# Side-chain replacements in a nanobody against a VapC45 PIN-like protein

The target was a VapC45 PIN-like domain-containing protein from Xanthomonadaceae, possibly a single domain of it: MKVQIDENLPPALARALNAISAIDDHEVIHVSDFAKGAPDLELFQRAVDSGVKVHVTQDHHHRRMVQKEAIARLGLTVFELASGWNNMGHYQKAAWLIEWWPNIMDVAKLTTPGSIYVVPACNARRGRLKPARR

The starting binder was a nanobody (VHH): QVQLQESGGGLVQAGGSLRLSCAASGYTSSIGLTGWYRQAPGKEREFVAAISRDGLAVYADSVKGRFTISRDNAKNTVYLQMNSLKPEDTAVYYCAAVRAYTANTDQYWGQGTQVTVSS

Predicted complex (target, then binder):
Amino acid sequence: MKVQIDENLPPALARALNAISAIDDHEVIHVSDFAKGAPDLELFQRAVDSGVKVHVTQDHHHRRMVQKEAIARLGLTVFELASGWNNMGHYQKAAWLIEWWPNIMDVAKLTTPGSIYVVPACNARRGRLKPARR
Amino acid sequence: QVQLQESGGGLVQAGGSLRLSCAASGYTSSIGLTGWYRQAPGKEREFVAAISRDGLAVYADSVKGRFTISRDNAKNTVYLQMNSLKPEDTAVYYCAAVRAYTANTDQYWGQGTQVTVSS
């Protein structure tokens, strides 16, 4: 699958996930690779047109929920990192997201396109993916 | 290569409970996620719940708190415990699975089992 990492997460994180995900023939890109200065809706349409199926983003506010609904309506499966991820250093964030990654990929393969899930701020052994509130 | 067989469907009164089973056979070691979809007459098939081989569960909002998915690895069987059933839960329930650790998105499907909730 092709996965896009949102601009509110580091490009270096996308490169790390891409390197490890390539073992299973997944691809991970960052939005900054394609669309410097473009409106958000244009970015997401370009992503869908390029074969992106999954969008991973950091939780911010209710405004982002409306955008997440618009992203999901384009047929992308959205995984939102809960706000507790904001407090992590880059090594911890990378380690935990890599641990979550196999479950994120399997959920994206099975669930209805356009679903939105929250990734809690804990390691994958202790947490579970939850549908986002609408 | 993977075959899925559902059982446990039937007729139940509102407020009642049912337990669905999905038995997997064939190349079951490759399964990463097994789950349930449902389809009511005239509606699109919708996701219900899924469980990873590690026991990580995912639920649709409409069933959260009422349905519980579980796994018995020794039997290669996934269960859906459906409590507090409503007439809106009436549908054909399908078991589905995907492989782990691959970009291959092929889904394996069972034949479905009817669940009917009377008011």
């Amino acid at each position: 699958m092709k996965v896009q990492i949102d601009e509110n997460l580091p490009p270096a994180l996308a490169r790390a996930l891409n390197a490890i995900s390539a073992i299973d023939d997944h691809e991970v890109i960052h939005v900054s690779d394609f669309a410097k200065g473009a409106p958000d809706l244009e970015l997401f349409q370009r992503a869908v047109d390029s074969g992106v199926k999954v969008h991973v983003t950091q939780d911010h506010h209710h405004r982002r929920m409306v955008q997440k609904e618009a992203i999901a309506r384009l047929g992308l499966t959205v995984f939102e990192l809960a706000s507790g991820w904001n407090n992590m250093g880059h090594y911890q964030k990378a380690a935990w997201l890599i641990e979550w990654w196999p479950n994120i990929m399997d959920v994206a393969k099975l669930t209805t396109p356009g679903s939105i899930y929250v990734v809690p701020a804990c390691n994958a052994r202790r947490g579970r993916l939850k549908p986002a509130r609408r | 290569q993977v075959q899925l067989q559902e059982s446990g469907g039937g007729l139940v009164q509102a407020g009642g409970s049912l337990r669905l089973s999905c038995a997997a056979s064939g190349y079951t070691s490759s399964i990463g996620l097994t789950g349930w979809y449902r389809q009511a007459p005239g509606k699109e098939r919708e996701f219900v719940a899924a469980i990873s081989r590690d026991g990580l569960a995912v639920y649709a909002d409409s069933v959260k708190g009422r349905f519980t998915i579980s796994r018995d690895n020794a039997k290669n069987t996934v269960y859906l415990q459906m409590n507090s059933l409503k007439p809106e839960d009436t549908a054909v329930y399908y078991c589905a699975a995907v492989r782990a650790y691959t970009a291959n998105t092929d889904q394996y499907w069972g034949q479905g089992t009817q669940v009917t909730v009377s008011s």

In the starting model, the site centred on a helical stretch of the target from Pro102 to Leu110, together with Asp24 to His26, Thr111 and Tyr117. The nanobody met it with all three CDR loops and framework residues Tyr37 and Phe47. Numbering runs sequentially along each chain and follows no antibody scheme. Every structure and binding outcome described here was computed, not measured.

## 1. Leu56 to Asp

The binding prediction for Leu56 to Asp, in CDR2, was a large loss relative to the start. Leucine had rested against target Asn103, whereas the mutant could not be placed reliably. Burying a charge here was probably costly.

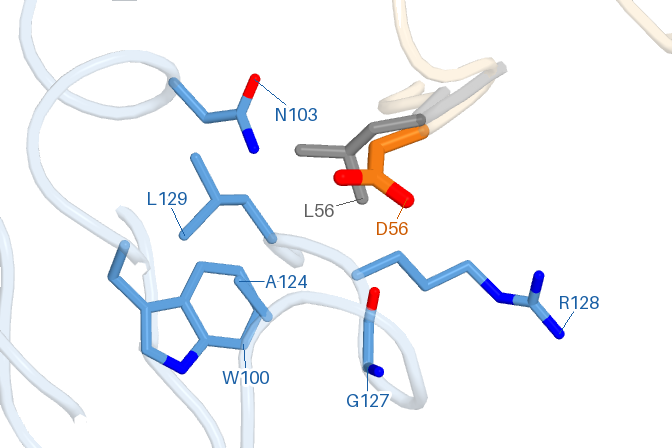
Leu56 to Asp, overlaid on the earlier pose, with the old side chain gray, the new one orange and target residues including Trp100 and Asn103 blue. The close-ups each come from a single predicted structure, whose polar contacts are dashed; the text counts only contacts that most of the models share.

## 2. Tyr101 to Thr and Gln107 to Phe

The predicted affinity conferred by Tyr101 to Thr and Gln107 to Phe, both in CDR3, fell far below that of the start. Tyrosine had lain against target Pro102, and glutamine had hydrogen-bonded to the backbone of target Lys109. No dependable complex emerged, and either replacement could have been responsible.

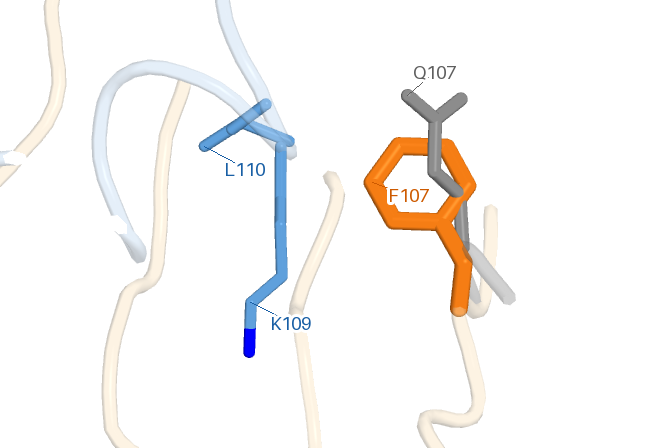
Gln107 to Phe, overlaid on the earlier pose beside target Lys109 and Leu110.

## 3. Gln107 to Ser

With Gln107 to Ser alone, modelled binding deteriorated versus the start, and the binder's placement became uncertain. Serine is polar but short, and it may have been unable to reach the target near Lys109 as glutamine had.

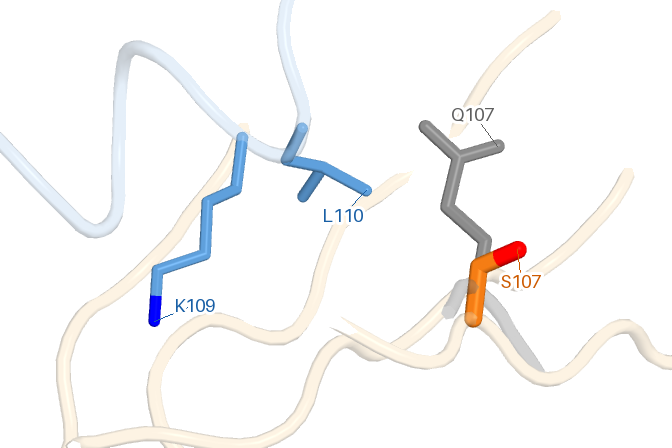
Gln107 to Ser, overlaid on the earlier pose beside target Lys109 and Leu110.

## 4. Ala103 to Gln and Gln107 to Tyr

The prediction for Ala103 to Gln with Gln107 to Tyr was a large loss. In CDR3, Ala103 had touched target Asp25 and formed a backbone-to-backbone hydrogen bond with Asp24. Added bulk at either position might have disturbed the loop, but there was no trustworthy structure to confirm this.

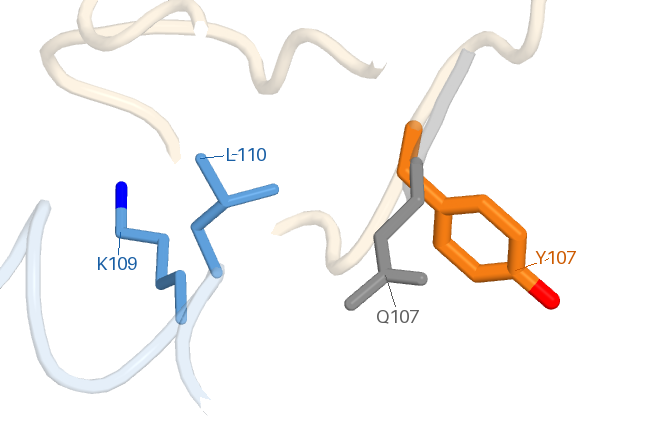
Gln107 to Tyr, overlaid on the earlier pose beside target Lys109 and Leu110.

## 5. Leu56 to Phe

The computed affinity conferred by Leu56 to Phe exceeded that of the start. Phenylalanine kept the contact with target Asn103 and also reached Trp100, Arg128 and Leu129, suggesting that the ring covered more nonpolar surface in this pose. This mutant became the best design so far.

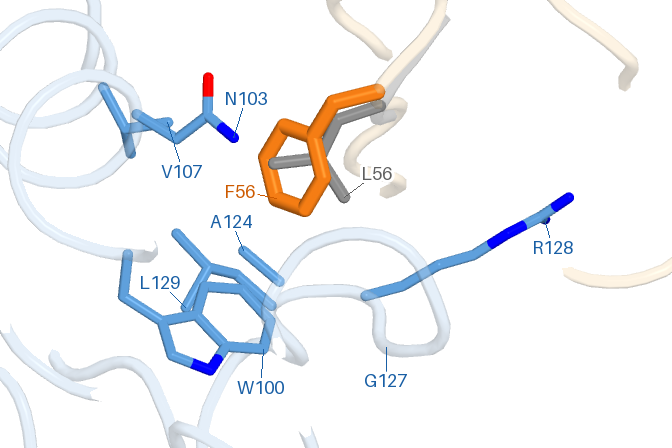
Leu56 to Phe among target Trp100, Asn103, Arg128 and Leu129.

## 6. Tyr101 to Gly

With Tyr101 to Gly, predicted binding deteriorated sharply versus the best design so far. The ring had leaned on target Asp24 and Pro102, and without it the complex was poorly defined. Lost packing and a more flexible CDR3 were both plausible causes.

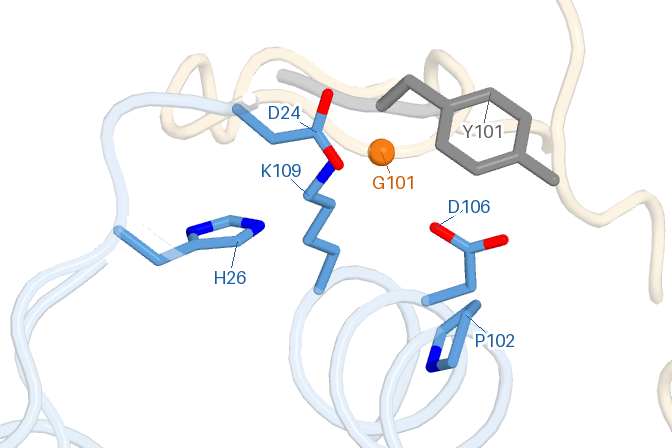
Tyr101 to Gly near target Asp24, His26 and Pro102.

## 7. Val98 to Thr and Tyr101 to Lys

The binding prediction for Val98 to Thr with Tyr101 to Lys was a large loss. Val98, in CDR3, had contacted target Asp106, Lys109 and Leu110. Threonine added a hydroxyl there, while lysine replaced the ring beside target Pro102. The mutant had no reliable placement, and the two effects could not be separated.

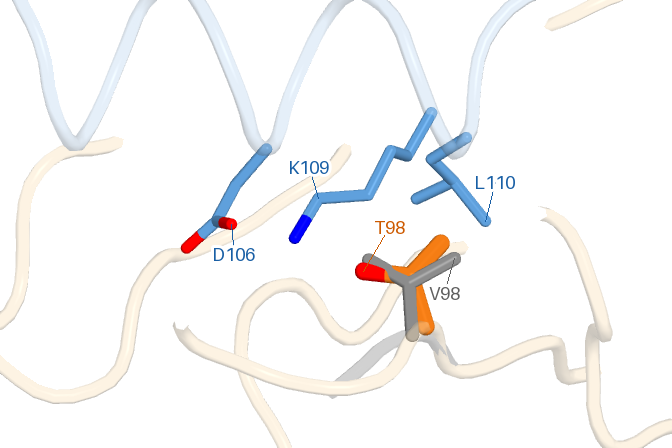
Val98 to Thr, overlaid on the earlier pose beside target Asp106, Lys109 and Leu110.

## 8. Leu33 to Asn and Thr105 to Tyr

The expected affinity with Leu33 to Asn and Thr105 to Tyr trailed that of the best design so far by a wide margin. Leu33, in CDR1, had covered target Asp106, Val107 and Leu110, while Thr105, in CDR3, had met Met1 and Lys109. The new arrangement was uncertain, but an amide on a largely nonpolar patch or an oversized ring could have been to blame.

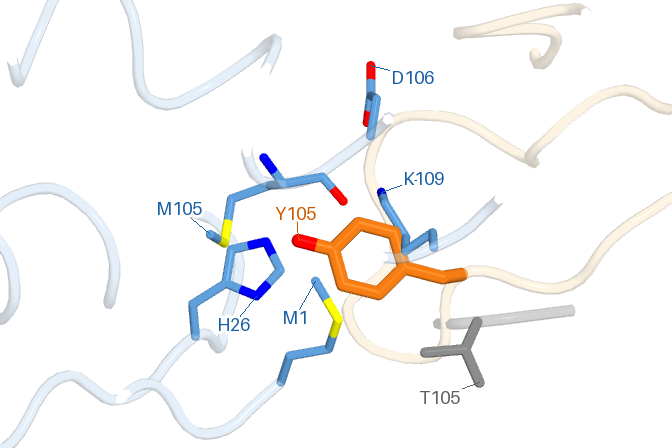
Thr105 to Tyr, overlaid on the earlier pose near target Met1, His26 and Lys109.

## 9. Ala100 to Tyr and Thr102 to Glu

With Ala100 to Tyr and Thr102 to Glu, both in CDR3, modelled binding deteriorated greatly. Alanine had only grazed target Asp106 and Lys109, and the threonine backbone had hydrogen-bonded to target His26 and Lys109. No convincing complex formed, perhaps because of crowding or repulsion from nearby target aspartates.

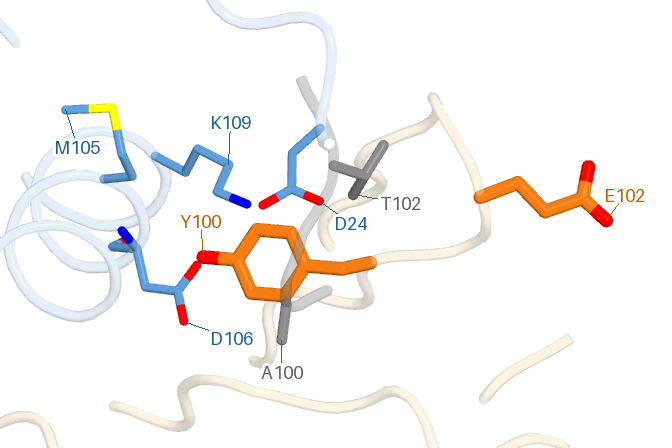
Ala100 to Tyr and Thr102 to Glu, overlaid on the earlier pose near target Asp24, Asp106 and Lys109.

## 10. Asp54 to Gly and Asn104 to Gln

The prediction for Asp54 to Gly, in CDR2, with Asn104 to Gln, in CDR3, was a gain. Position 54 lost its faint contact with target Asn103, and position 104 still only brushed Lys109, which explained little. Elsewhere, binder Tyr37 gained a hydrogen bond to the backbone of target Thr112, and binder Phe56 reached target Gly127, suggesting a small shift in fit. Both replacements were carried forward.

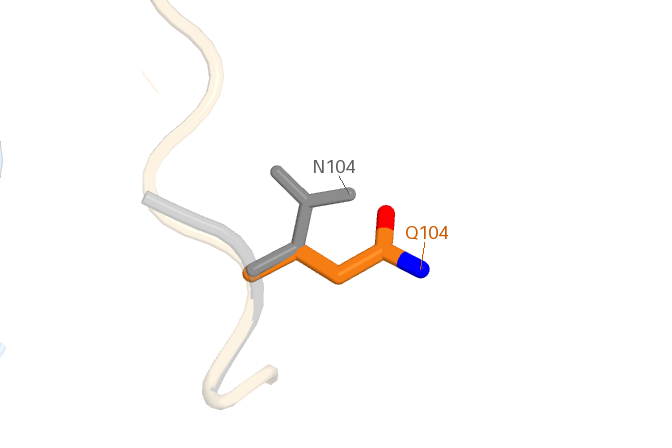
Asn104 to Gln, with no target residue close enough to be drawn.

## 11. Gly32 to Asn and Val58 to Trp

The computed affinity with Gly32 to Asn and Val58 to Trp was much lower than that of the best design so far. Gly32, in CDR1, had skimmed target Asp106, and Val58, in CDR2, had sat against target Tyr117 and Leu129. Tryptophan may have been too large, although the mutant's position was unresolved and losing glycine could also have mattered.

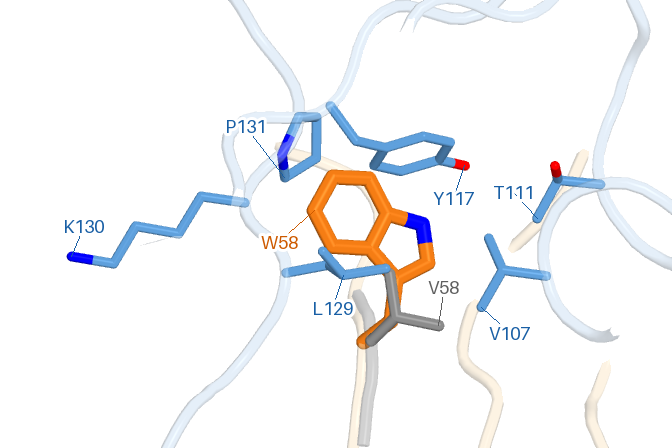
Val58 to Trp, overlaid on the earlier pose near target Val107, Tyr117 and Leu129.

## 12. Leu33 to Ala and Gln107 to Lys

With Leu33 to Ala and Gln107 to Lys, predicted binding improved greatly. Alanine still touched target Asp106 and Val107 but no longer Leu110. Lysine lay against that leucine and lacked glutamine's hydrogen bond to target Lys109, so the bond was evidently dispensable.

Binder Phe47 and Ala50 also gained contact with target Leu110, and binder Ser52 hydrogen-bonded to target Asn103. Binder Tyr37 lost its bond to target Thr112, and Phe56 left target Gly127 and Arg128. The smaller residue at position 33 may have let the nanobody settle closer, but neither replacement was tested alone. Both were kept.

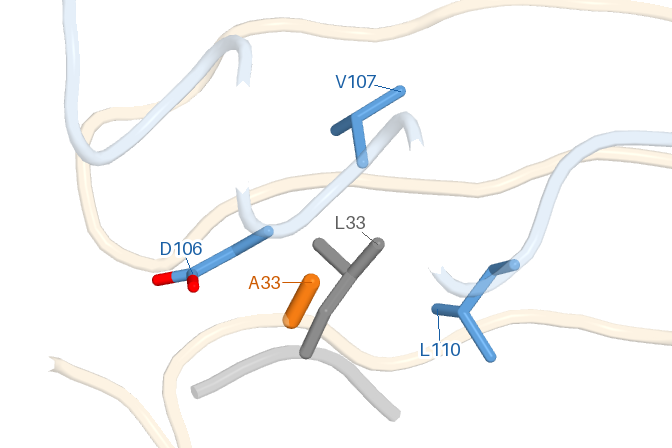
Leu33 to Ala beside target Asp106, Val107 and Leu110.

## 13. Ser52 to Asp and Tyr101 to Trp

The binding prediction for Ser52 to Asp, in CDR2, with Tyr101 to Trp was a loss. Aspartate preserved the hydrogen bond to target Asn103, and tryptophan still met target Asp24 and Pro102. However, a bond from the backbone of binder Gly54 to target Asn103 disappeared, which may have contributed.

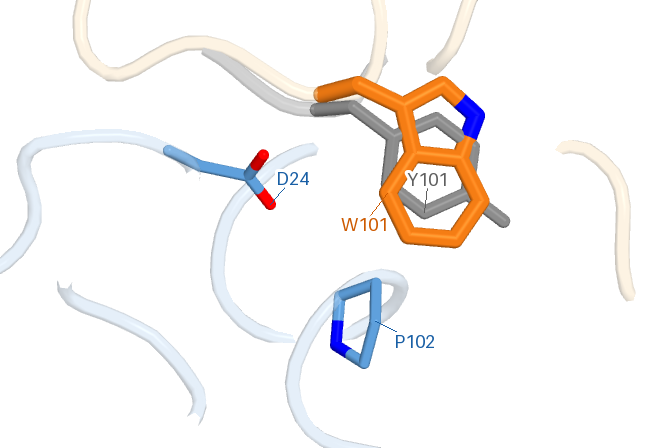
Tyr101 to Trp beside target Asp24 and Pro102.

## 14. Phe56 to Leu

The modelled affinity conferred by Phe56 to Leu roughly equalled that of the best design so far. The ring had by now settled among target Phe79, Trp100, Asn103, Ile104, Val107, Val119 and Pro120, and leucine reached all but Phe79 and Pro120. In this pose, either hydrophobic residue apparently sufficed. Phe56 was retained.

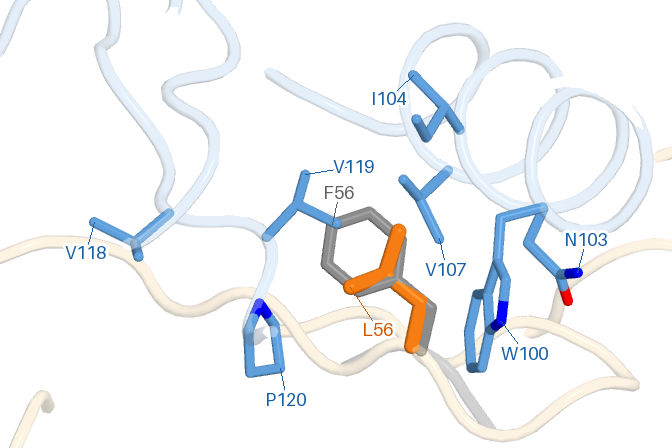
Phe56 to Leu among target Trp100, Ile104, Val107 and Val119.

## 15. Gln104 to Asn

With Gln104 to Asn, predicted binding held about steady. Both amides made only glancing contact with target Lys109. This pointed to Gly54 as the likelier source of the gain in mutant 10, although the surrounding design had since changed. Gln104 stayed.

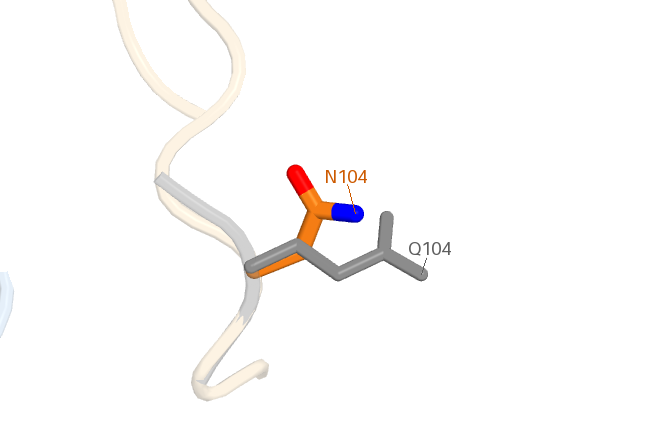
Gln104 to Asn, with no target residue near enough to be shown.

## 16. Gly55 to His and Arg99 to Lys

The prediction for Gly55 to His, in CDR2, with Arg99 to Lys, in CDR3, was essentially no change. Glycine had lightly touched target Trp100 and Asn103, and histidine grazed only the latter. Position 99 bonded to target Lys109 through its own backbone, which either residue could supply. Neither replacement was adopted.

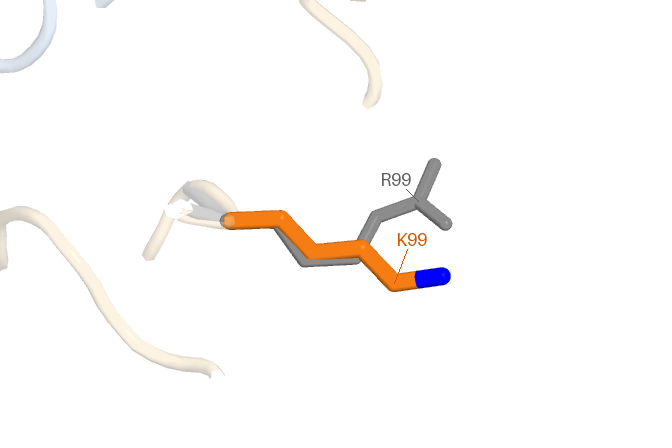
Arg99 to Lys, with no target residue close enough to be drawn.

## 17. Ala103 to Ser

The expected affinity conferred by Ala103 to Ser about matched that of the best design so far. The backbone bond with target Asp24 and the contact with Asp25 both persisted, suggesting room for a small hydroxyl. Ala103 was retained.

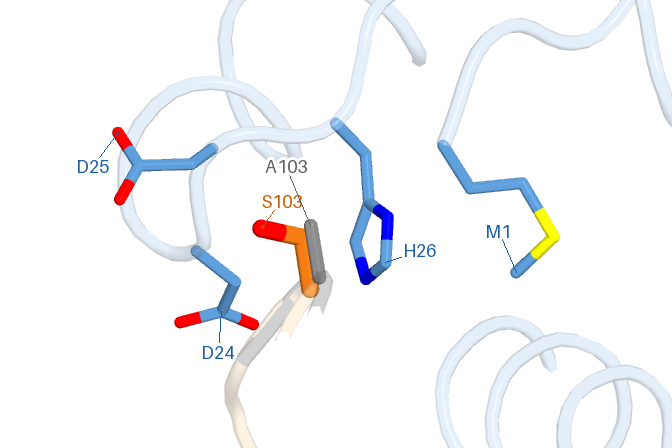
Ala103 to Ser near target Asp24, Asp25 and His26.

## The final design and the target's preferences

Mutant 12 was the best overall and was predicted to bind far better than the start, with a confidently modelled interface. It differed from the start in carrying Ala33, Gly54, Phe56, Gln104 and Lys107.

Its sequence was: QVQLQESGGGLVQAGGSLRLSCAASGYTSSIGATGWYRQAPGKEREFVAAISRGGFAVYADSVKGRFTISRDNAKNTVYLQMNSLKPEDTAVYYCAAVRAYTAQTDKYWGQGTQVTVSS

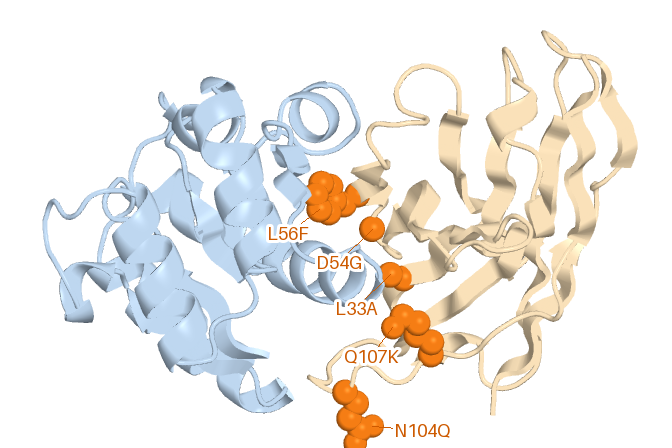
The final complex, with the target pale blue, the binder pale orange and side chains that differ from the start as orange spheres.

The predictions favored a hydrophobic residue at binder position 56, facing target Trp100, Ile104, Val107 and Val119, and tyrosine at position 101, against target Asp24 and Pro102. They favored surrounding target Leu110 with binder Tyr37, Phe47, Ala50, Val98 and a long, flexible side chain at 107, with Lys107 and Ala33 supported only as a pair. Small residues at binder positions 52 and 54 supplied hydrogen bonds to target Asn103, while the CDR3 backbone at 99, 102 and 103 held target Lys109 and Asp24. Conservative replacements at binder positions 99, 103 and 104 were tolerated.

In the binder, the predictions argued most directly against aspartate at 56, glycine at 101 and serine at 107. On the weaker evidence of paired replacements, they also disfavored polar residues at 33 and 98, acidic ones at 52 and 102, and large rings at 58, 100, 105 and 107.